The target is the bacterial endoribonuclease YoeB.

Target sequence: MWKVEYTKQAVKDLEKIKQASLTSSVKGLVEILKVNPYQNPPPYEKLVGDLSGAYSRRINIKHRLVYSIDKDKRYVRILRMWTHYE

Starting nanobody, numbered sequentially along the chain: QVQLVESGGGSVQAGGSLRLSCAASGRTSGIAFMAWFRQAPGKERENVAVILRSSGITYYAESVKGRFTISRDNAKNTVYLQMNSLKPEDTAVYYCAATLRNGPFGPGGEPTYYWGQGTQVTVSS

The predicted pose of the binder on its target:
């Protein structure tokens, strides 16, 4: 099992997730991350640019869950839960 | 080592329903995820649905949401795909897949996939 942690920004993002009625979807993705953050399917993307080394999974058509993985300490850090349409 | 055997494929008219089954055997206690994929002629294999066996949490491709349901019977080491409101575009070979909790893993941590032989689904208009 992998531990899951949230950044301060990700905790703020949870309020927007609740308002969008996506709490169950995010909980499901987090359960997958606890089992194996590299599990595919469901698909994930490895990010480039400013977020190089981070990963993204689709919450819905608009929202993504963005996280980093620490293999040595076996934890996942949730960085953002945000809309893809900006 | 895990073996997967699909069943339940066949021919049906558009609007109809089919239920696929995938029975796992061998070292099944290590299976964490089971999934359905499909491959239409001339297209790449695509994921249709996935289920986490421990919790029953599911994910679906957008093209099948609301029409297909993945479910599990852990006592029988079996997963199902209920396919309703079938369309000709759903015609494909459907494959069952499984991944293990504890490996083996690829160099990037990717899980190893075990595949069934596939079962043909044909939807006529």

All binding effects described here are predictions drawn from computer-generated structures, and neither the structures nor the effects have been measured.

The first design makes the replacements F33Y+T99P, and the modelled interface improves. In the binder's CDR1 loop, Phe33 rests against the target's Ile32, Val35 and Gln39. Tyrosine keeps a ring on the two hydrophobic residues and adds a hydrogen bond to Gln39. In CDR3, Thr99 gives up its own bond to Gln39, while the incoming proline meets target Val35. The binder also shifts, bringing its Leu52 onto target Gly28 and Ile32 and its Phe105 onto target Trp2, at the cost of some contact with target Pro41 and Pro42. Better coverage of the helix carrying Ile32 and Val35 may explain the gain, though neither replacement can be credited alone. This design becomes the parent, the base for further changes.

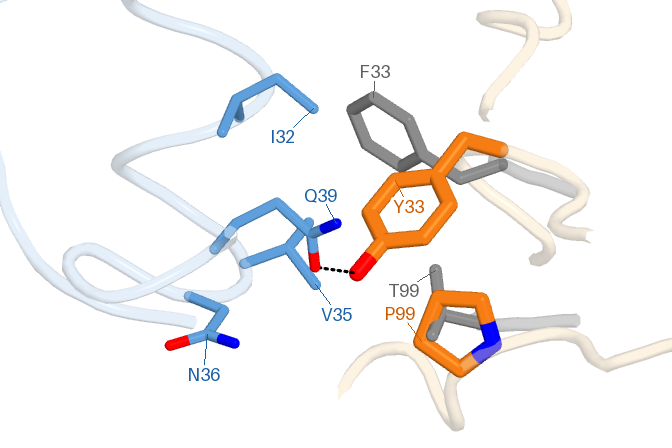
F33Y+T99P near target Ile32, Val35 and Gln39, with the old binder overlaid on the new pose, old side chains in gray, new ones in orange and target residues in blue. In every panel, a dashed line is a polar contact in that particular model; the description keeps to bonds found in a majority of the models.

F105Y, in CDR3, is expected to help. The phenylalanine lies against target Trp2 and Arg74, whereas the tyrosine lies against Met1 and hydrogen-bonds to its backbone. Elsewhere, binder Ala32 reaches target Val35, and the backbone of binder Gly109 bonds to target Trp2. A ring with a polar tip may let the loop settle better around the target's N-terminus. Tyr105 joins the parent.

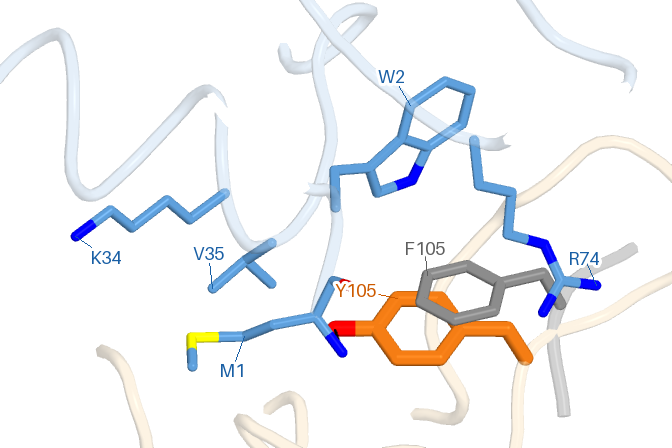
F105Y with target Met1, Trp2, Val35 and Arg74.

With L52S+Y105W, the modelled interface deteriorates sharply. No reliable binding position emerges, so only the old contacts offer clues. Serine in CDR2 removes the hydrophobic side chain that covers target Gly28 and Ile32, while tryptophan puts a bulkier ring where tyrosine meets target Met1. Either could be responsible, and neither is kept.

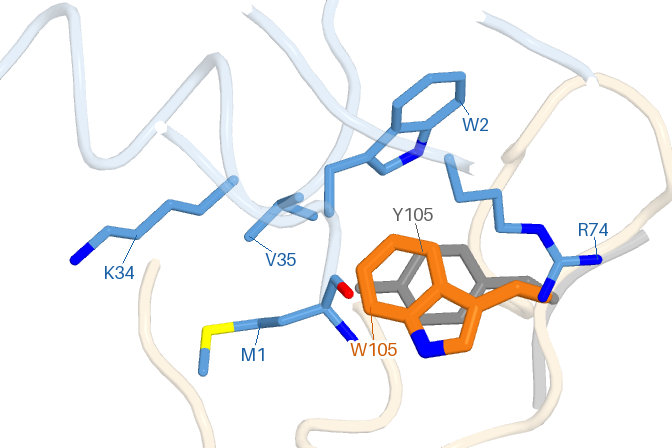
Y105W overlaid on the parent's pose, near target Met1, Trp2 and Arg74.

I57L+G109D is expected to hurt. In CDR2, both isoleucine and leucine merely graze the helix around target Ser24 and Gly28. In CDR3, Asp109 touches target Trp2 and forms a salt bridge with Arg74, but glycine's backbone bond to Trp2 disappears. Binder Tyr105 rearranges, and binder Ala32 leaves target Val35. The salt bridge may not repay the disturbance to the loop, although the two replacements cannot be separated. The parent stays.

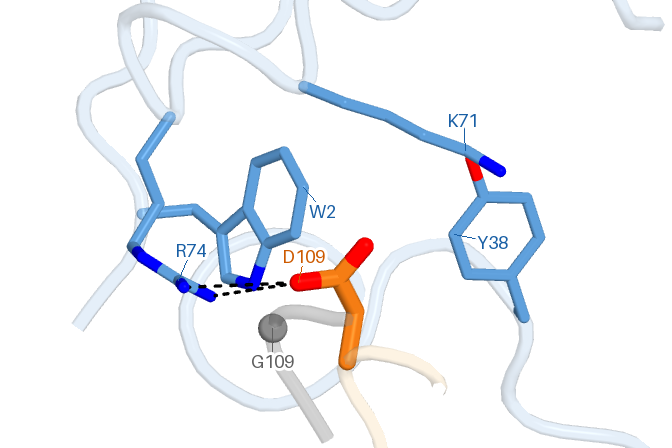
G109D with target Trp2, Tyr38, Lys71 and Arg74.

The modelled interface deteriorates greatly with P111L. This CDR3 proline sits against target Val35 and Asn36, and leucine retains only Asn36. Along the loop, Gly109 loses its bond to target Trp2, and Tyr105 moves its hydrogen bond from the backbone of target Met1 to that of Val35. Proline's compact ring restricts the backbone, so it probably supplies a shape that hydrophobicity alone cannot replace. Pro111 is retained.

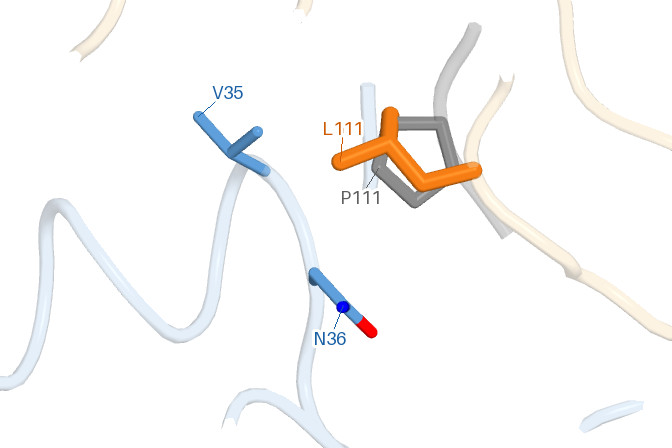
P111L beside target Val35 and Asn36.

Y59S, in CDR2, is expected to hurt badly. The tyrosine spans target Leu29 and Ile32 on the helix and Pro41 and Pro42 in the following loop. Serine reaches only Pro41. The binder shifts, and despite some new contacts, its Tyr33, Leu52 and Pro99 lose their respective holds on target Ile32, Gly28 and Val35. The large ring appears to anchor the surrounding interface, and the parent keeps it.

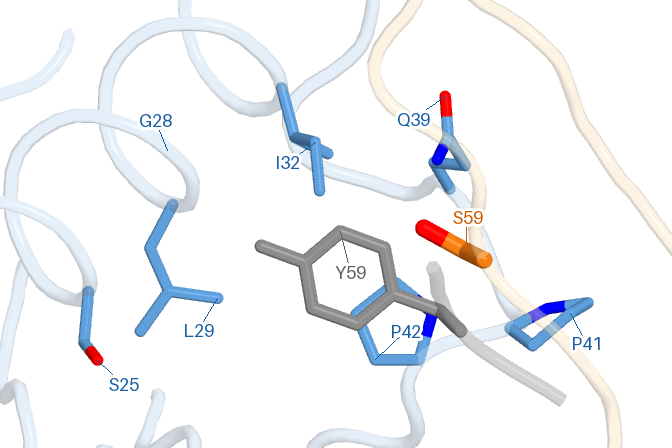
Y59S with target Leu29, Ile32, Pro41 and Pro42.

When the design carries Y33R, the modelled interface deteriorates severely. The parent's tyrosine covers target Ile32 and Val35 while hydrogen-bonding to Gln39. With arginine, the binder cannot be placed with confidence. Arginine can donate hydrogen bonds too, but a flexible, charged chain is probably a poor substitute for a ring on this hydrophobic patch. The replacement is dropped.

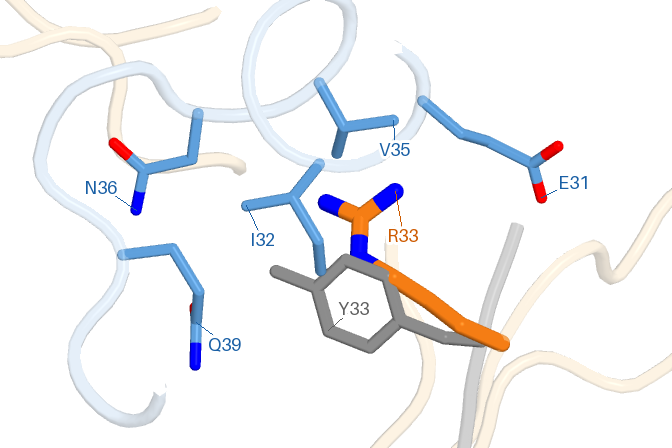
Y33R overlaid on the parent's pose, near target Ile32, Val35 and Gln39.

G106P is expected to hurt a great deal. Binder Gly106 has no consistent contact with the target in the parent, yet the proline design has no dependable pose. Contacts do not explain this. Glycine can adopt backbone angles forbidden to proline, and CDR3 may need that freedom here. The glycine stays.

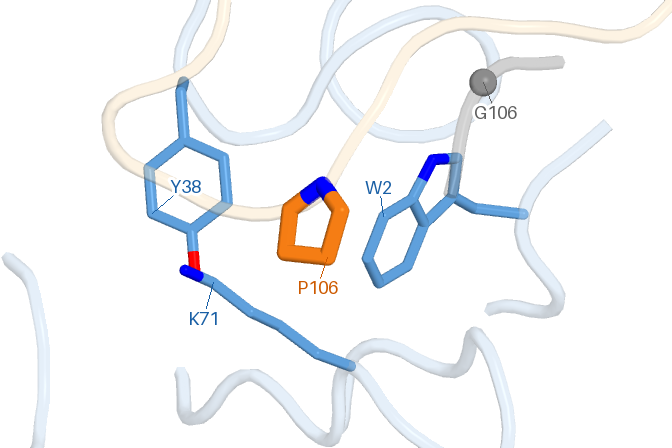
G106P overlaid on the parent's pose, near target Trp2, Tyr38 and Lys71.

R101V leaves the modelled interface about as good as before. Arg101 in CDR3 touches target Met1, while valine finds no lasting partner. Binder Tyr105 trades its bond to the target's Met1 backbone for one to Val35 and gains contact with Trp2, while binder Ala32 and Gly109 lose their contacts. The loop seems to have alternative arrangements of similar worth. With no gain, the parent is unchanged.

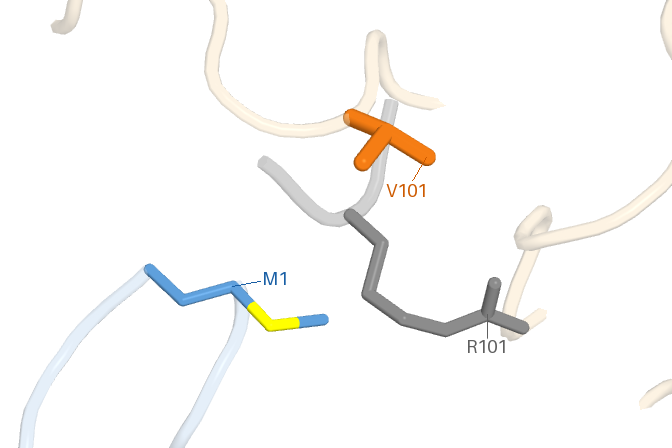
R101V beside target Met1.

R53S+Y105N makes the modelled interface deteriorate steeply. Position 53, in CDR2, has no stable target contact with either side chain. Asn105 hydrogen-bonds to target Arg74 but gives up tyrosine's hold on Met1, and binder Arg101, Gly109 and Pro111 lose contact with target Met1, Trp2 and Val35, respectively. Losing the ring may loosen CDR3, but a contribution from R53S cannot be excluded. Both are discarded.

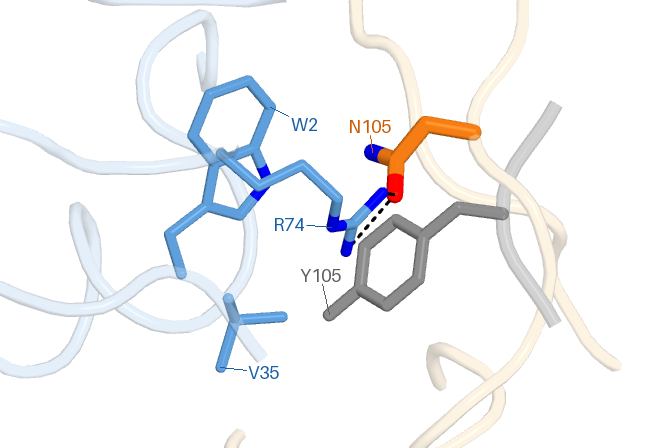
Y105N near target Trp2, Val35 and Arg74, with the old binder overlaid on the new pose.

The pair Y59E+G106Y is expected to hurt severely. The models settle on no trustworthy pose. Glutamate puts a charge where binder Tyr59 covers the nonpolar target residues Leu29, Ile32, Pro41 and Pro42, and tyrosine at 106 adds bulk where the loop may need glycine. Both are plausible causes, and the parent takes neither.

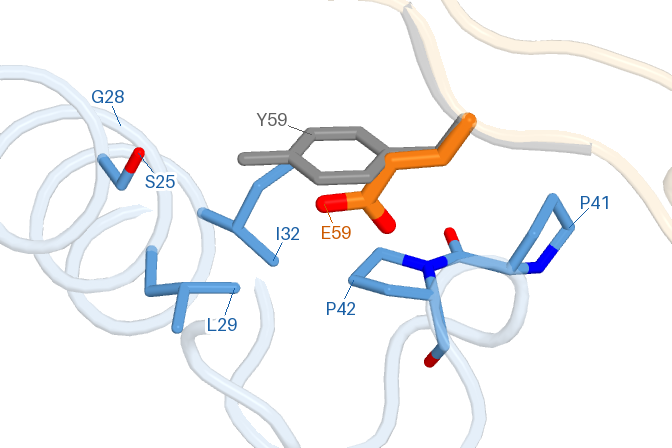
Y59E overlaid on the parent's pose, near target Leu29, Ile32, Pro41 and Pro42.

With Y105E, the modelled interface deteriorates greatly. Glutamate forms a salt bridge with target Arg74 in place of tyrosine's contacts with Met1, and binder Ala32 comes away from target Val35. Surface salt bridges compete with water and often contribute little, so this one probably cannot make up for the lost ring. Tyr105 remains.

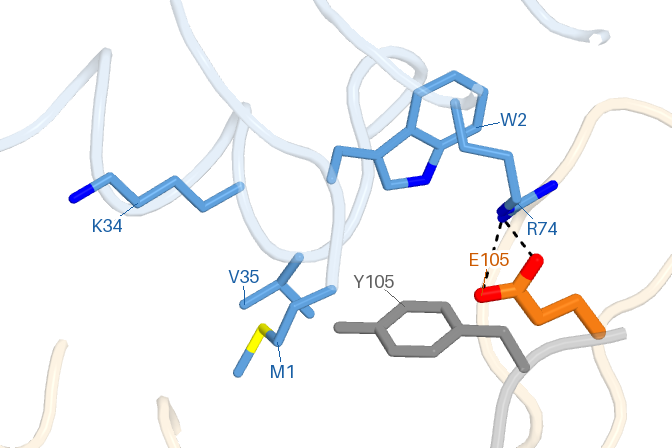
Y105E with target Met1, Trp2, Val35 and Arg74.

Y59W is expected to make little difference. Tryptophan covers the same target residues as tyrosine: Leu29, Ile32, Pro41 and Pro42. Farther away, binder Tyr105 loses its bond to target Met1 and touches Val35, which binder Ala32 leaves. Set beside the serine result, this suggests that position 59 needs a broad aromatic surface and that either ring can supply it. The parent keeps tyrosine.

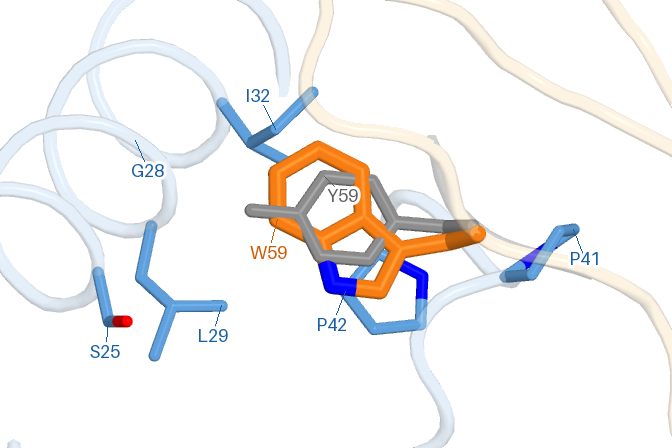
Y59W with target Leu29, Ile32, Pro41 and Pro42.

P111D is expected to hurt badly. Where proline meets target Val35 and Asn36, aspartate makes no persistent contact. Binder Pro107 picks up target Tyr38, but binder Ala32, Arg101 and Gly109 all lose their partners. A charged group is probably ill suited to the surface of Val35, and the loop also forfeits proline's stiffness. The design is set aside.

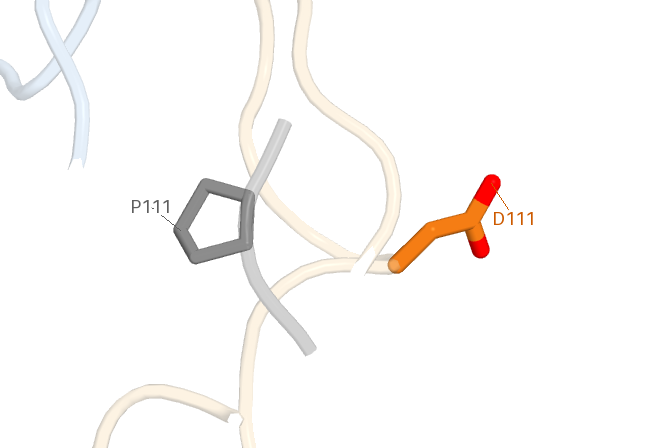
P111D, with the old binder overlaid on the new pose and no target residue close enough to draw.

The modelled interface deteriorates with P111A. Alanine keeps target Asn36 but loses Val35, even as binder Tyr105 gains contacts with target Trp2 and Val35. The penalty is smaller than with leucine or aspartate, perhaps because this small, neutral residue lets binder Gly109 keep its bond to Trp2. None of these alternatives reaches Val35 as proline does, and proline stays.

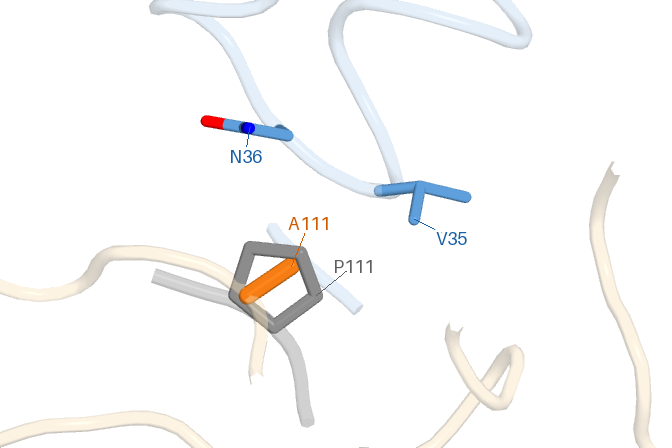
P111A beside target Val35 and Asn36.

R53W, in CDR2, is expected to help. Neither arginine nor tryptophan makes steady contact with the target, so direct contacts do not explain the gain. The differences appear in CDR3, where the backbone of Pro107 gains a hydrogen bond to target Arg74, and Tyr105 gains contact with target Val35 while losing its bond to Met1. The effect may be indirect, through the way the loops sit together, and the Met1 bond is evidently dispensable. Trp53 joins the parent.

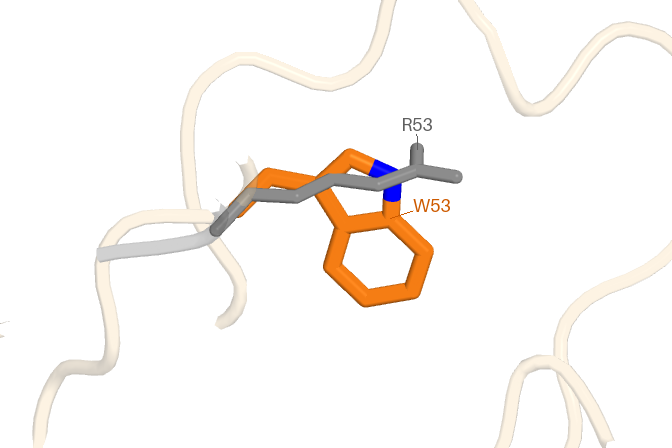
R53W, with no target residue close enough to draw.

On this parent, Y105M makes the modelled interface deteriorate. Tyrosine lies against target Met1 and Val35, whereas methionine keeps Met1 and exchanges Val35 for Arg74. A flexible hydrophobic chain seems to fill this site less well than tyrosine's flat, polar-tipped ring, so the parent stands.

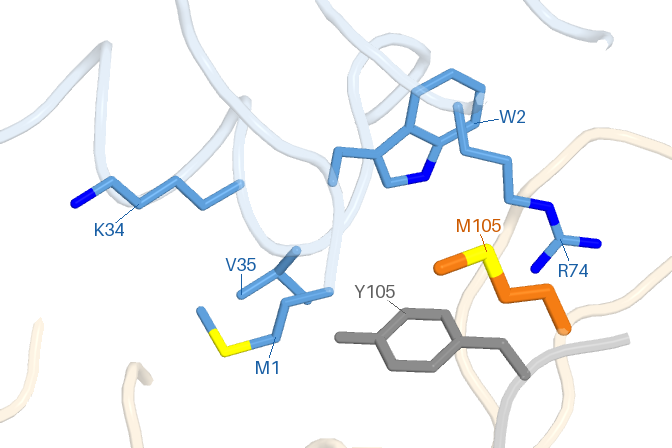
Y105M with target Met1, Val35 and Arg74.

E110L is expected neither to help nor to hurt appreciably. Glu110 in CDR3 has no regular target partner, and leucine only brushes target Asn36 and Tyr38. The backbone bonds from binder Gly106 and Pro107 to target Arg74 disappear, which suggests that they contribute little or that the new contact offsets their loss. The replacement is not carried forward.

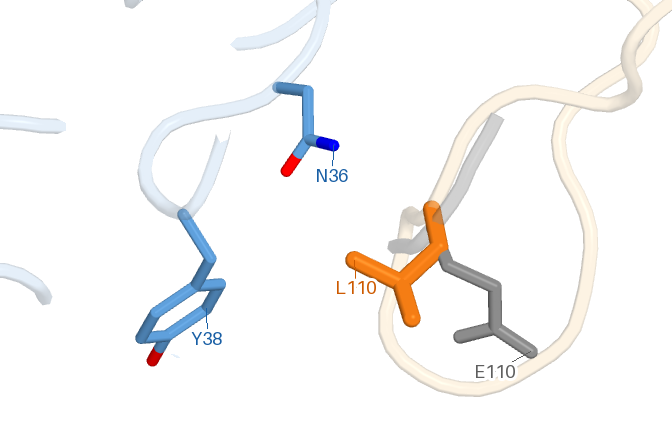
E110L beside target Asn36 and Tyr38.

The best design overall combines F33Y+R53W+T99P+F105Y. Its interface is modelled with confidence, and it is predicted to bind far better than the starting nanobody.

Final sequence: QVQLVESGGGSVQAGGSLRLSCAASGRTSGIAYMAWFRQAPGKERENVAVILWSSGITYYAESVKGRFTISRDNAKNTVYLQMNSLKPEDTAVYYCAAPLRNGPYGPGGEPTYYWGQGTQVTVSS

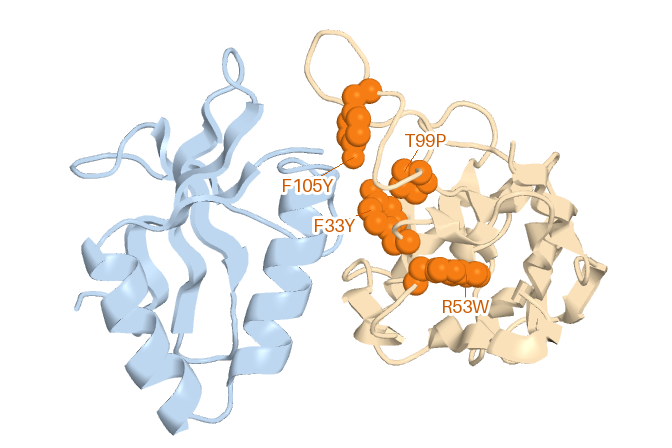
The whole final complex, with the target in pale blue, the binder in pale orange and side chains that differ from the start as orange spheres.

Against YoeB, the predictions favor a binder that covers the target's helix from Gly28 to Val35, and the nearby Pro41 and Pro42, with rings and hydrophobic side chains. Binder position 59 needs a large aromatic, either tyrosine or tryptophan. Tyrosine suits position 33, where it covers target Ile32 and Val35 and bonds to Gln39. Binder Leu52 and Pro99 add to this coverage, though neither is tested alone. In CDR3, the predictions favor tyrosine at 105 against target Met1 and Val35, glycine at 106, and proline at 111 against target Val35 and Asn36. Tryptophan at binder position 53 is expected to help indirectly, while 101 and 110 tolerate the hydrophobic replacements tried.

The predictions argue against shrinking the binder's key aromatics, placing charges at 33, 105 or 111, adding proline at 106 or removing it at 111. Both designs that gain a salt bridge to target Arg74 fare worse, so the models favor preserving close nonpolar contact and the shape of CDR3 over pairing with that charge.